Scientist: The target is an Arm DNA-binding domain-containing protein from Alistipes, possibly just one domain of it. The site combines a helix, strands and nearby loops, and the binder is a nanobody.

Target sequence: MKRTTFSVVFFCKKTKLTKKGTAPIYARITTSGRSTEIYTQCRIEPEHWNQRLERCMLRDPVSTQINGILATYRTNILAAYG

Starting nanobody: QVQLQESGGGLVQAGGSLRLSCAASGRTDSINVAGWFRQAPGTEREFVAAIIISFGPTYYADSVKGRFTISIDKAKNTVYLQMNSLKPEDTAVYYCAAAEELYTRSWAKYWGQGTQVTVSS

Backbone model:
């Protein structure tokens, strides 16, 4: 029997925090124990990132657009895997 | 320094289509996000659509989803907005916007001067 795992996790990479107080959001794609990371071109202040929900918790229009773009990333990545 | 120039606006009847173009010039090598905004008289500028240039994910305002399509021609440094099934409510000045990346609460760094779209009933 073939056993495979696949996951996509968005995370705020706090080790790359800049002087402006923002850190980049990456997508970590894991297949069968191997991982790659894609920069999403989105940045947030880490105190507003909720890792369990994988989203920015601010409600302003740009934060809403960022959350929408992350959802589109997930859809596109899942489609490419499948 | 990046300059953005919109084109393709005009007068069109409801139900019609227009394609807007936004040509970028200058130091564009670090531009990774592009989008469209619009502003009708007496209102705040509102988001229409965005695209992440390198990987292509898009996001649309609910009011235009399914009718408008954002796309990019990287070779020409040009972003497009295909507008179909136009309604009088779509009447506005349309602005191209660009940035190196999206930030919480603010993402647009460069703006065009705008192109008028008028949809008559």
């Amino acid at each position: 029997m073939k056993r495979t795992t696949f996951s996509v996790v968005f995370f705020c990479k706090k080790t790359k925090l800049t002087k402006k107080g923002t850190a980049p959001i990456y997508a970590r794609i894991t297949t069968s124990g191997r991982s790659t990371e894609i920069y999403t071109q989105c940045r947030i202040e880490p105190e507003h990132w909720n890792q369990r929900l994988e989203r920015c918790m601010l409600r302003d229009p740009v934060s809403t657009q960022i959350n929408g773009i992350l959802a589109t990333y997930r859809t596109n990545i899942l489609a490419a895997y499948g | 320094q990046v300059q953005l120039q919109e084109s393709g606006g005009g007068l069109v009847q409801a139900g019609g289509s227009l394609r807007l173009s936004c040509a970028a010039s200058g130091r564009t090598d670090s531009i990774n996000v592009a989008g469209w905004f619009r502003q009708a008289p007496g209102t705040e500028r509102e988001f229409v659509a965005a695209i992440i240039i390198s990987f292509g994910p898009t996001y649309y305002a609910d009011s235009v989803k399914g009718r408008f399509t954002i796309s990019i021609d990287k070779a020409k440094n040009t972003v497009y907005l295909q507008m179909n099934s136009l309604k009088p409510e779509d009447t506005a000045v349309y602005y191209c916007a660009a940035a190196e990346e999206l930030y919480t609460r603010s993402w647009a760094k460069y703006w065009g001067q705008g192109t008028q779209v008028t949809v008559s009933s």

Colleague: Numbering runs sequentially along each chain, without an antibody scheme. The structures are models, and every effect on binding is computed from them rather than measured. Initially, the binder's CDR2 lies against the target helix around Ile69 and Tyr73, while CDR3 pairs its backbone with the target's Gln41 and Arg43.

Scientist: Is I52F something I'd regret ordering, binding-wise?

Colleague: Probably; predicted binding gets much worse. The binder's Ile52, in CDR2, nestles against the target's Gln41, Ile69 and Tyr73. With phenylalanine, the candidate cannot be placed reliably, which suggests the ring is too bulky for that space.

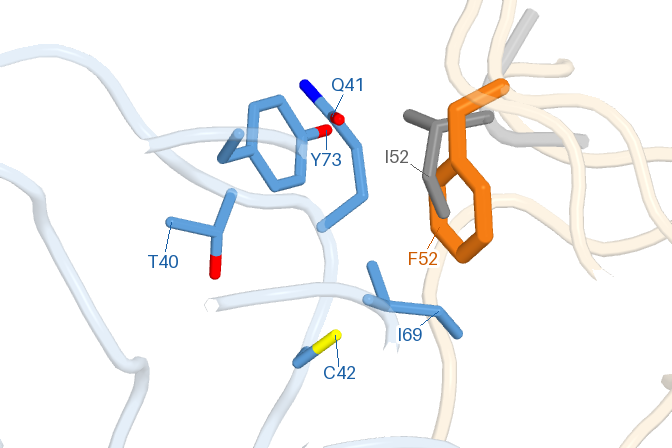
I52F near the target's Gln41, Ile69 and Tyr73, with the old side chain gray, the new one orange and target residues blue. These views use one predicted model apiece and draw its polar contacts as dashes; some don't hold up in repeat predictions, and the text doesn't count them.

Scientist: With V33Y, is binding tightened or loosened?

Colleague: Loosened greatly, by the look of the prediction. Val33 in CDR1 only grazes the target's Gln41, and tyrosine leaves the binding arrangement uncertain. A large ring may crowd the surrounding loops.

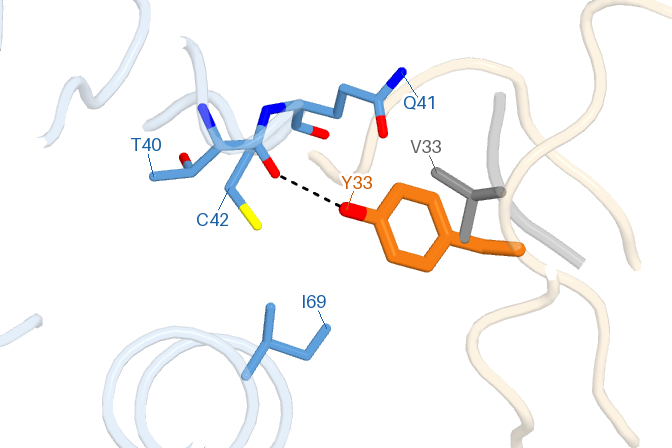
V33Y with the target's Thr40, Gln41, Cys42 and Ile69.

Scientist: With W107D, would the binder hold on more firmly?

Colleague: No, less firmly in the model. Trp107 in CDR3 rests on the target's Val62 and hydrogen-bonds to Gln65. Aspartate keeps no lasting contact, presumably being too short and too polar to cover that patch.

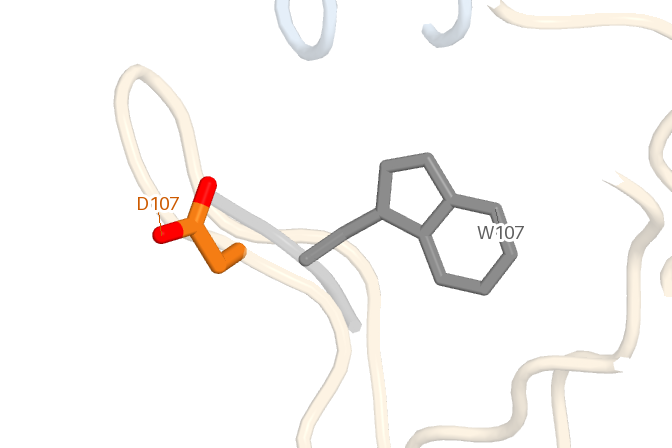
W107D, with the old binder laid onto the new pose and no target residue close enough to draw.

Scientist: Could I52R give a tighter hold?

Colleague: No, a far looser hold is predicted. Isoleucine's fit against the target's Gln41, Ile69 and Tyr73 again gives way to an unreliable placement. Neither an aromatic ring nor a long charged chain suits it, so this position seems to need something compact and nonpolar.

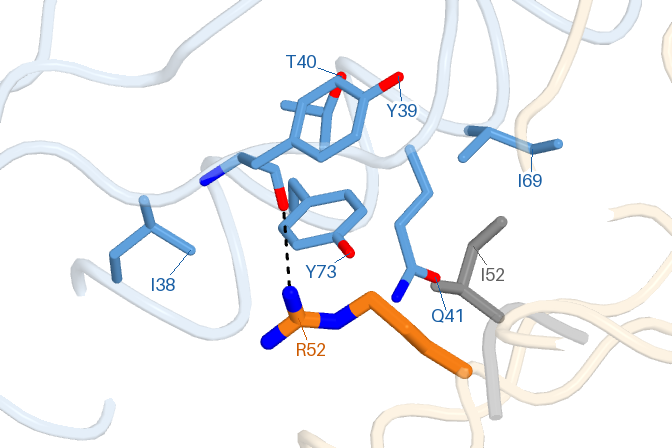
I52R among the target's Tyr39, Gln41, Ile69 and Tyr73.

Scientist: Would I regret ordering Y103D?

Colleague: No, it improves predicted binding, and this candidate becomes the running best. Tyr103 in CDR3 simply leans on the target's Thr22 and Arg43. Aspartate keeps both contacts while adding a hydrogen bond to Thr22 and a salt bridge with Arg43, so charge pairing is the likely benefit. Nearby, the binder's Thr104 now touches Ser63, and its Arg105 settles against Thr22 and Glu45 but loses a backbone hydrogen bond to Asp60.

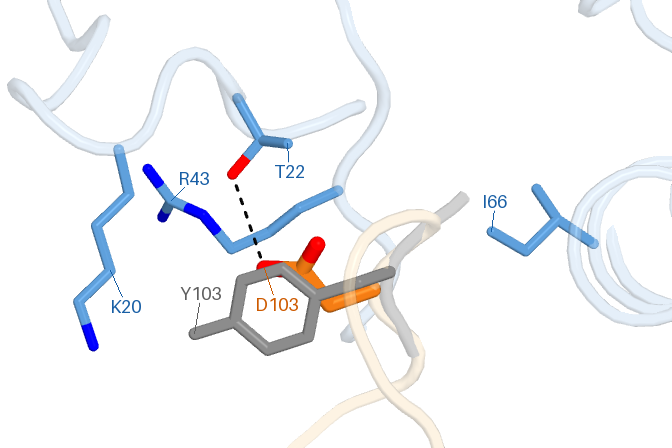
Y103D beside the target's Lys20, Thr22 and Arg43.

Scientist: Does W107F tighten or loosen binding?

Colleague: It loosens it, going by the model. Phenylalanine retains neither tryptophan's contact with the target's Val62 nor its hydrogen bond to Gln65. Since aspartate also falls short, the position probably needs both the broad ring system and its NH donor.

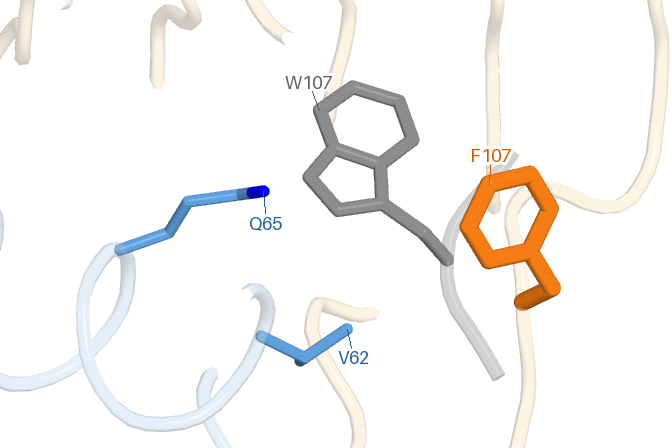
W107F with the target's Val62 and Gln65.

Scientist: Would P57A make the binder hold more firmly?

Colleague: No, less firmly, as computed. Pro57 in CDR2 sits against the target's Thr72 and Tyr73. Alanine keeps those and adds Ile69, and the binder's Phe55 gains Asn76 and Ile77, though its Thr104 leaves Ser63. The contacts don't explain the decline; perhaps proline's rigid ring helps shape the loop.

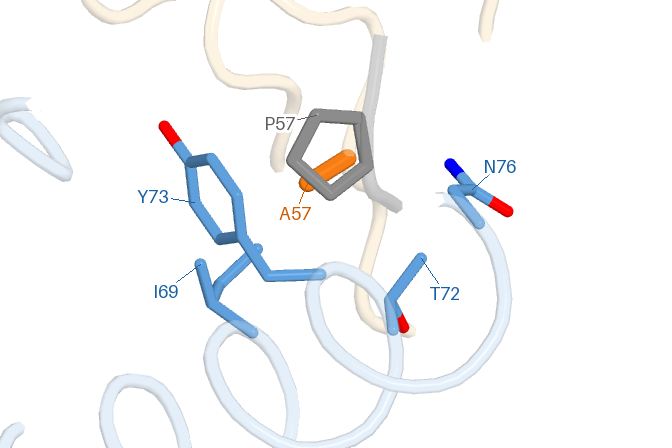
P57A near the target's Ile69, Thr72, Tyr73 and Asn76.

Scientist: Might Y59R tighten the hold?

Colleague: No, the modelled hold is much looser. Tyr59 in CDR2 lies along the target helix, over Gln65, Gly68 and Ile69, whereas arginine touches only Gln65. The binder's Ile52 also loses Tyr73, and its Thr104 loses Ser63. Glycine leaves a flat spot on a helix, which a ring probably covers better than a flexible charged chain.

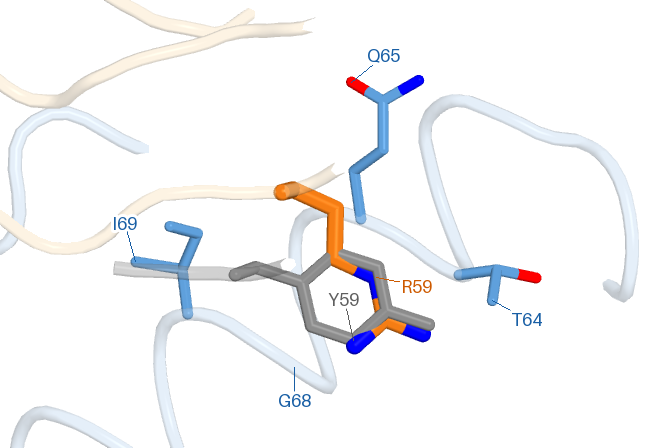
Y59R alongside the target's Thr64, Gln65, Gly68 and Ile69.

Scientist: Is E101D an order I'd regret?

Colleague: No, predicted binding improves, so it joins Y103D in the running best. Glu101 in CDR3 hydrogen-bonds to the target's Tyr39, touches Gln41 and forms a salt bridge with Arg43. Aspartate keeps the hydrogen bond and nestles against Tyr39 and Arg43, but gives up the salt bridge and Gln41, while the binder's Thr104 leaves Ser63. The gain isn't obvious from those contacts. The shorter chain may fit more neatly, with Asp103 already available to pair with Arg43.

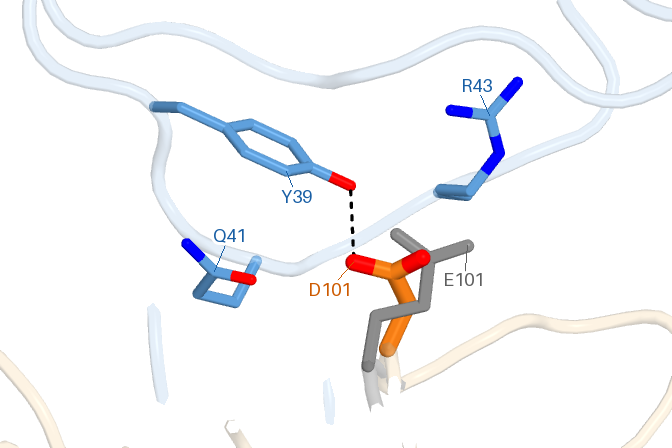
E101D beside the target's Tyr39, Gln41 and Arg43.

Scientist: With T104R, is binding tighter or looser?

Colleague: Tighter, by the look of the model, and the running best takes this mutation too. Thr104 in CDR3 makes a backbone-to-backbone hydrogen bond with the target's Arg43 and touches Ile44. Arginine keeps both, extends across Leu58, Ser63 and Ile66, and forms salt bridges with Glu45 and Asp60. The binder's Tyr59 also picks up Thr64. Arginine seems well matched here, with a greasy stem for the nonpolar residues and a positive tip for the acids.

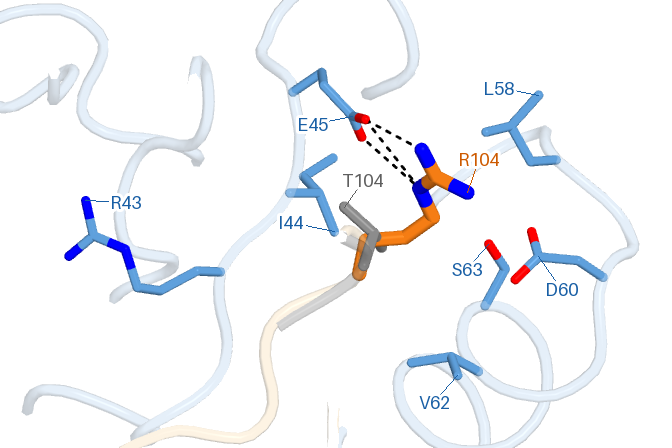
T104R among the target's Arg43, Ile44, Glu45, Leu58, Asp60 and Ser63.

Scientist: If the binder carried F55W, would it hold more firmly?

Colleague: No, the prediction is a weaker hold. Phe55 in CDR2 contacts the target's Ile38 and Tyr73, and so does tryptophan, so the contacts leave this unexplained. The larger ring finds no new partner and may sit less comfortably.

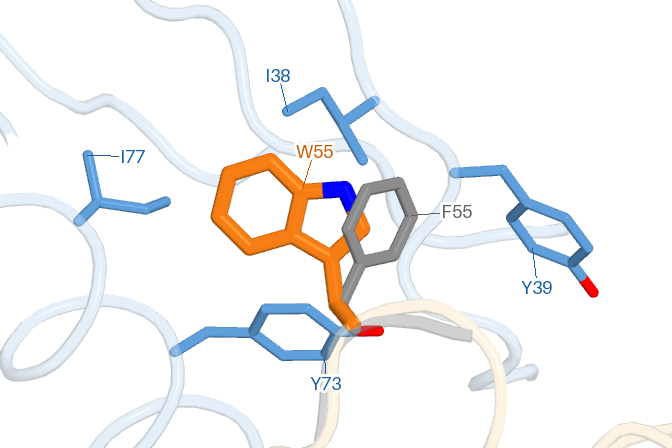
F55W with the target's Ile38, Tyr39, Tyr73 and Ile77.

Scientist: Could R104S give a tighter grip?

Colleague: No, a looser one is expected. Serine preserves the backbone bond to the target's Arg43 and the Ile44 contact, and hydrogen-bonds to the backbone of Glu45. But both salt bridges go, along with the contacts to Leu58, Ser63 and Ile66, and the binder's Tyr59 loses Thr64. Like threonine, serine appears too short to exploit this patch, and it lacks the charge.

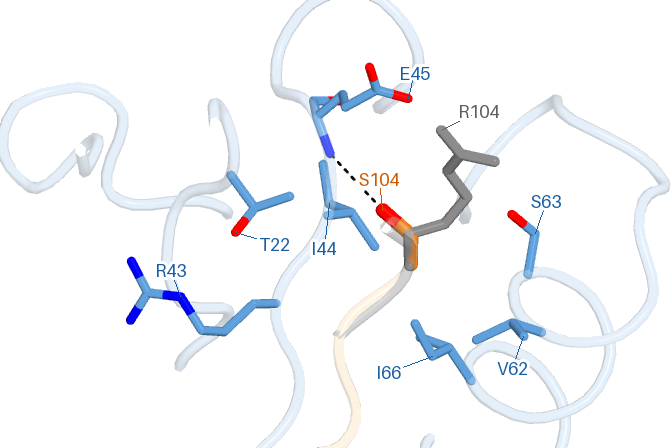
R104S near the target's Arg43, Ile44, Glu45, Ser63 and Ile66.

Scientist: Would I be sorry to order V33D?

Colleague: Probably; computed binding drops sharply. Valine only brushes the target's Gln41, yet aspartate, like tyrosine, leaves no dependable binding arrangement. So light a contact can't account for that. I would infer that Val33 supports the binder's own loops, in a spot unsuited to bulk or charge.

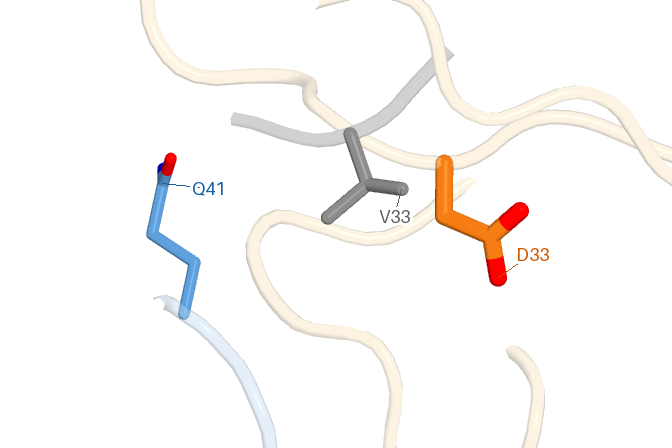
V33D next to the target's Gln41.

Scientist: Is binding tightened or loosened by T58W?

Colleague: Loosened, the model suggests. Thr58 in CDR2 makes a backbone hydrogen bond to the target's Thr72, while tryptophan instead meets Pro61, Val62 and Gln65, toward the start of the helix. The binder appears to shift: its Phe55 gains Thr72, its Tyr59 gains Pro61, and its Glu100 makes a backbone bond to Gln41. Meanwhile its Asn32 loses a hydrogen bond to Gln41, its Ile52 leaves that same residue, and framework Phe47 leaves Gln65. The new contacts apparently don't repay the old ones.

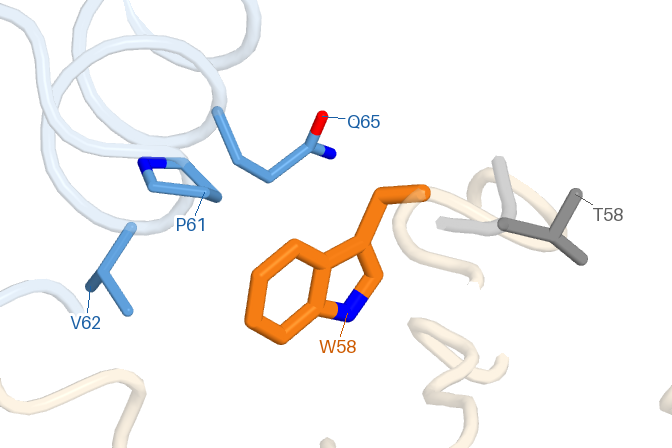
T58W with the target's Pro61, Val62 and Gln65, the old binder laid onto the new pose.

Scientist: With P57S, would the binder hang on more firmly?

Colleague: No, far less firmly, by prediction. Proline's contacts with the target's Thr72 and Tyr73 vanish, and serine finds no consistent partner. The binder's Ile52 loses Gln41 and Tyr73, and its Phe55 loses Ile38, although in CDR3 Leu102 and Arg104 reach Val62, and Arg104 lies closer against Glu45. Both replacements free up the backbone, and polar serine may fare worse than alanine because it also gives up nonpolar contact.

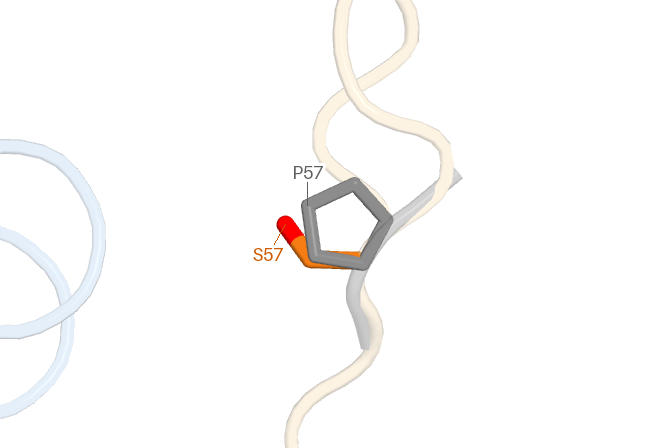
P57S, with the old binder overlaid on the new pose and no target residue near enough to show.

Scientist: Could G56Y strengthen the hold?

Colleague: No, the predicted hold stays similar, and the running best keeps glycine. Gly56 in CDR2 has no persistent target contact, while tyrosine makes a backbone hydrogen bond to the target's Asn76. The binder's Phe55 also bonds to Asn76 and its Ser54 to Tyr73, but its Ile52 loses Tyr73. The gains and the loss may roughly cancel.

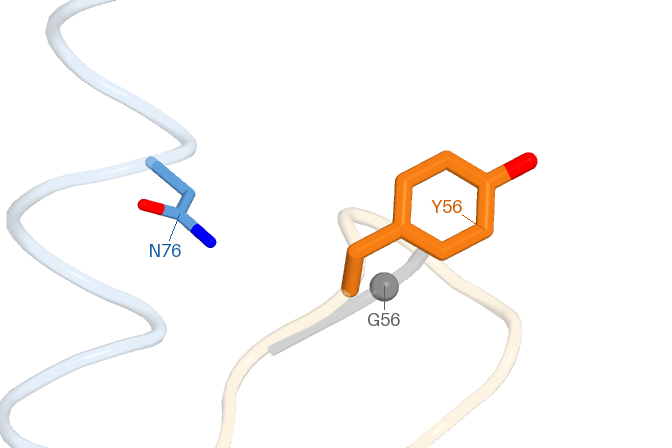
G56Y beside the target's Asn76.

Scientist: Is D101P a mutation I'd regret ordering?

Colleague: Probably; modelled binding is far worse. Asp101 hydrogen-bonds to the target's Tyr39 and lies against Arg43, and with proline the candidate has no trustworthy placement. Proline cannot make the side-chain bond that both acids make, and it may distort CDR3 just before the stretch that pairs with the target's backbone.

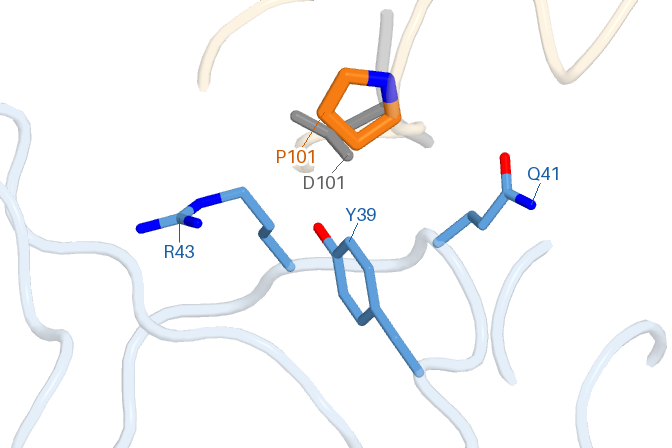
D101P with the target's Tyr39, Gln41 and Arg43.

Scientist: Does E100A make binding tighter or looser?

Colleague: Seemingly neither, in the prediction, so it isn't carried forward. Glu100 in CDR3 only skims the target's Gln41, and alanine does the same. This side chain appears to contribute little, despite sitting next to Asp101.

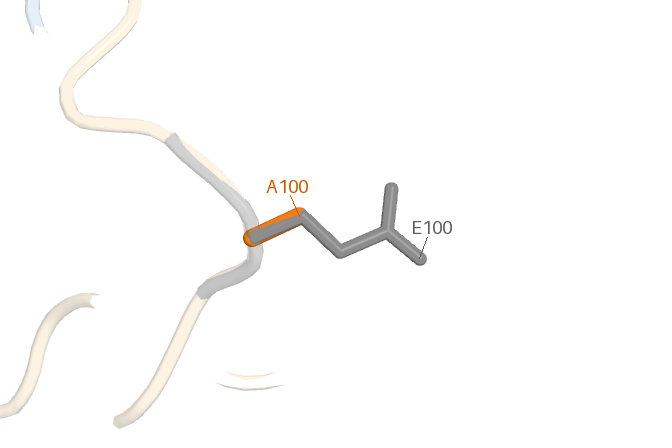
E100A, with no target residue close enough to be drawn.

Scientist: Which candidate is best overall?

Colleague: The one combining Y103D, E101D and T104R, all in CDR3. It is predicted to bind far better than the starting nanobody, with a confidently modelled interface.

Final nanobody: QVQLQESGGGLVQAGGSLRLSCAASGRTDSINVAGWFRQAPGTEREFVAAIIISFGPTYYADSVKGRFTISIDKAKNTVYLQMNSLKPEDTAVYYCAAAEDLDRRSWAKYWGQGTQVTVSS

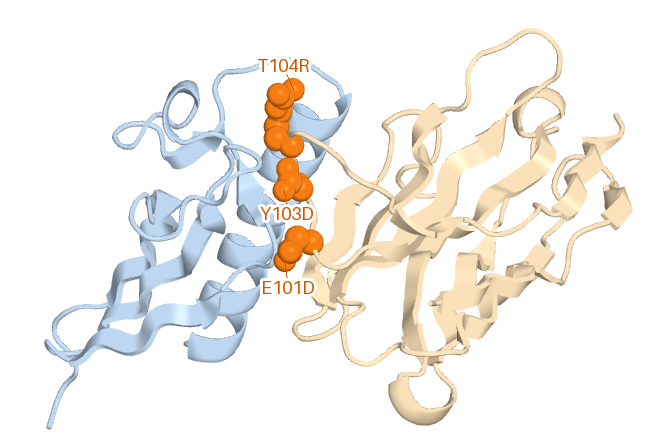
The whole final complex, with the target pale blue, the binder pale orange and the side chains that differ from the start as orange spheres.

Scientist: So what does this target want from a binder?

Colleague: The predictions favor a CDR3 that pairs its backbone with the target's Gln41 and Arg43, through binder positions 102 and 104, with Leu102 against the target's Cys42, Ile66 and Ile69. Around that, they favor short acids at 101 and 103, facing Tyr39, Thr22 and Arg43, and arginine at 104, reaching Glu45 and Asp60.

Along the helix, they favor the existing nonpolar and aromatic side chains: compact Ile52, Phe55 against the target's Ile38 and Tyr73, rigid Pro57, flat Tyr59 over Gly68, and Trp107 against Val62 and Gln65. Positions 56 and 100 tolerate the mutations tried, without predicted benefit.

They argue against bulk or charge at 33 and 52, tryptophan at 55 or 58, arginine at 59, proline at 101, and smaller side chains at 57, 104 or 107. Extra contacts alone don't guarantee better predicted binding, especially when established ones are displaced.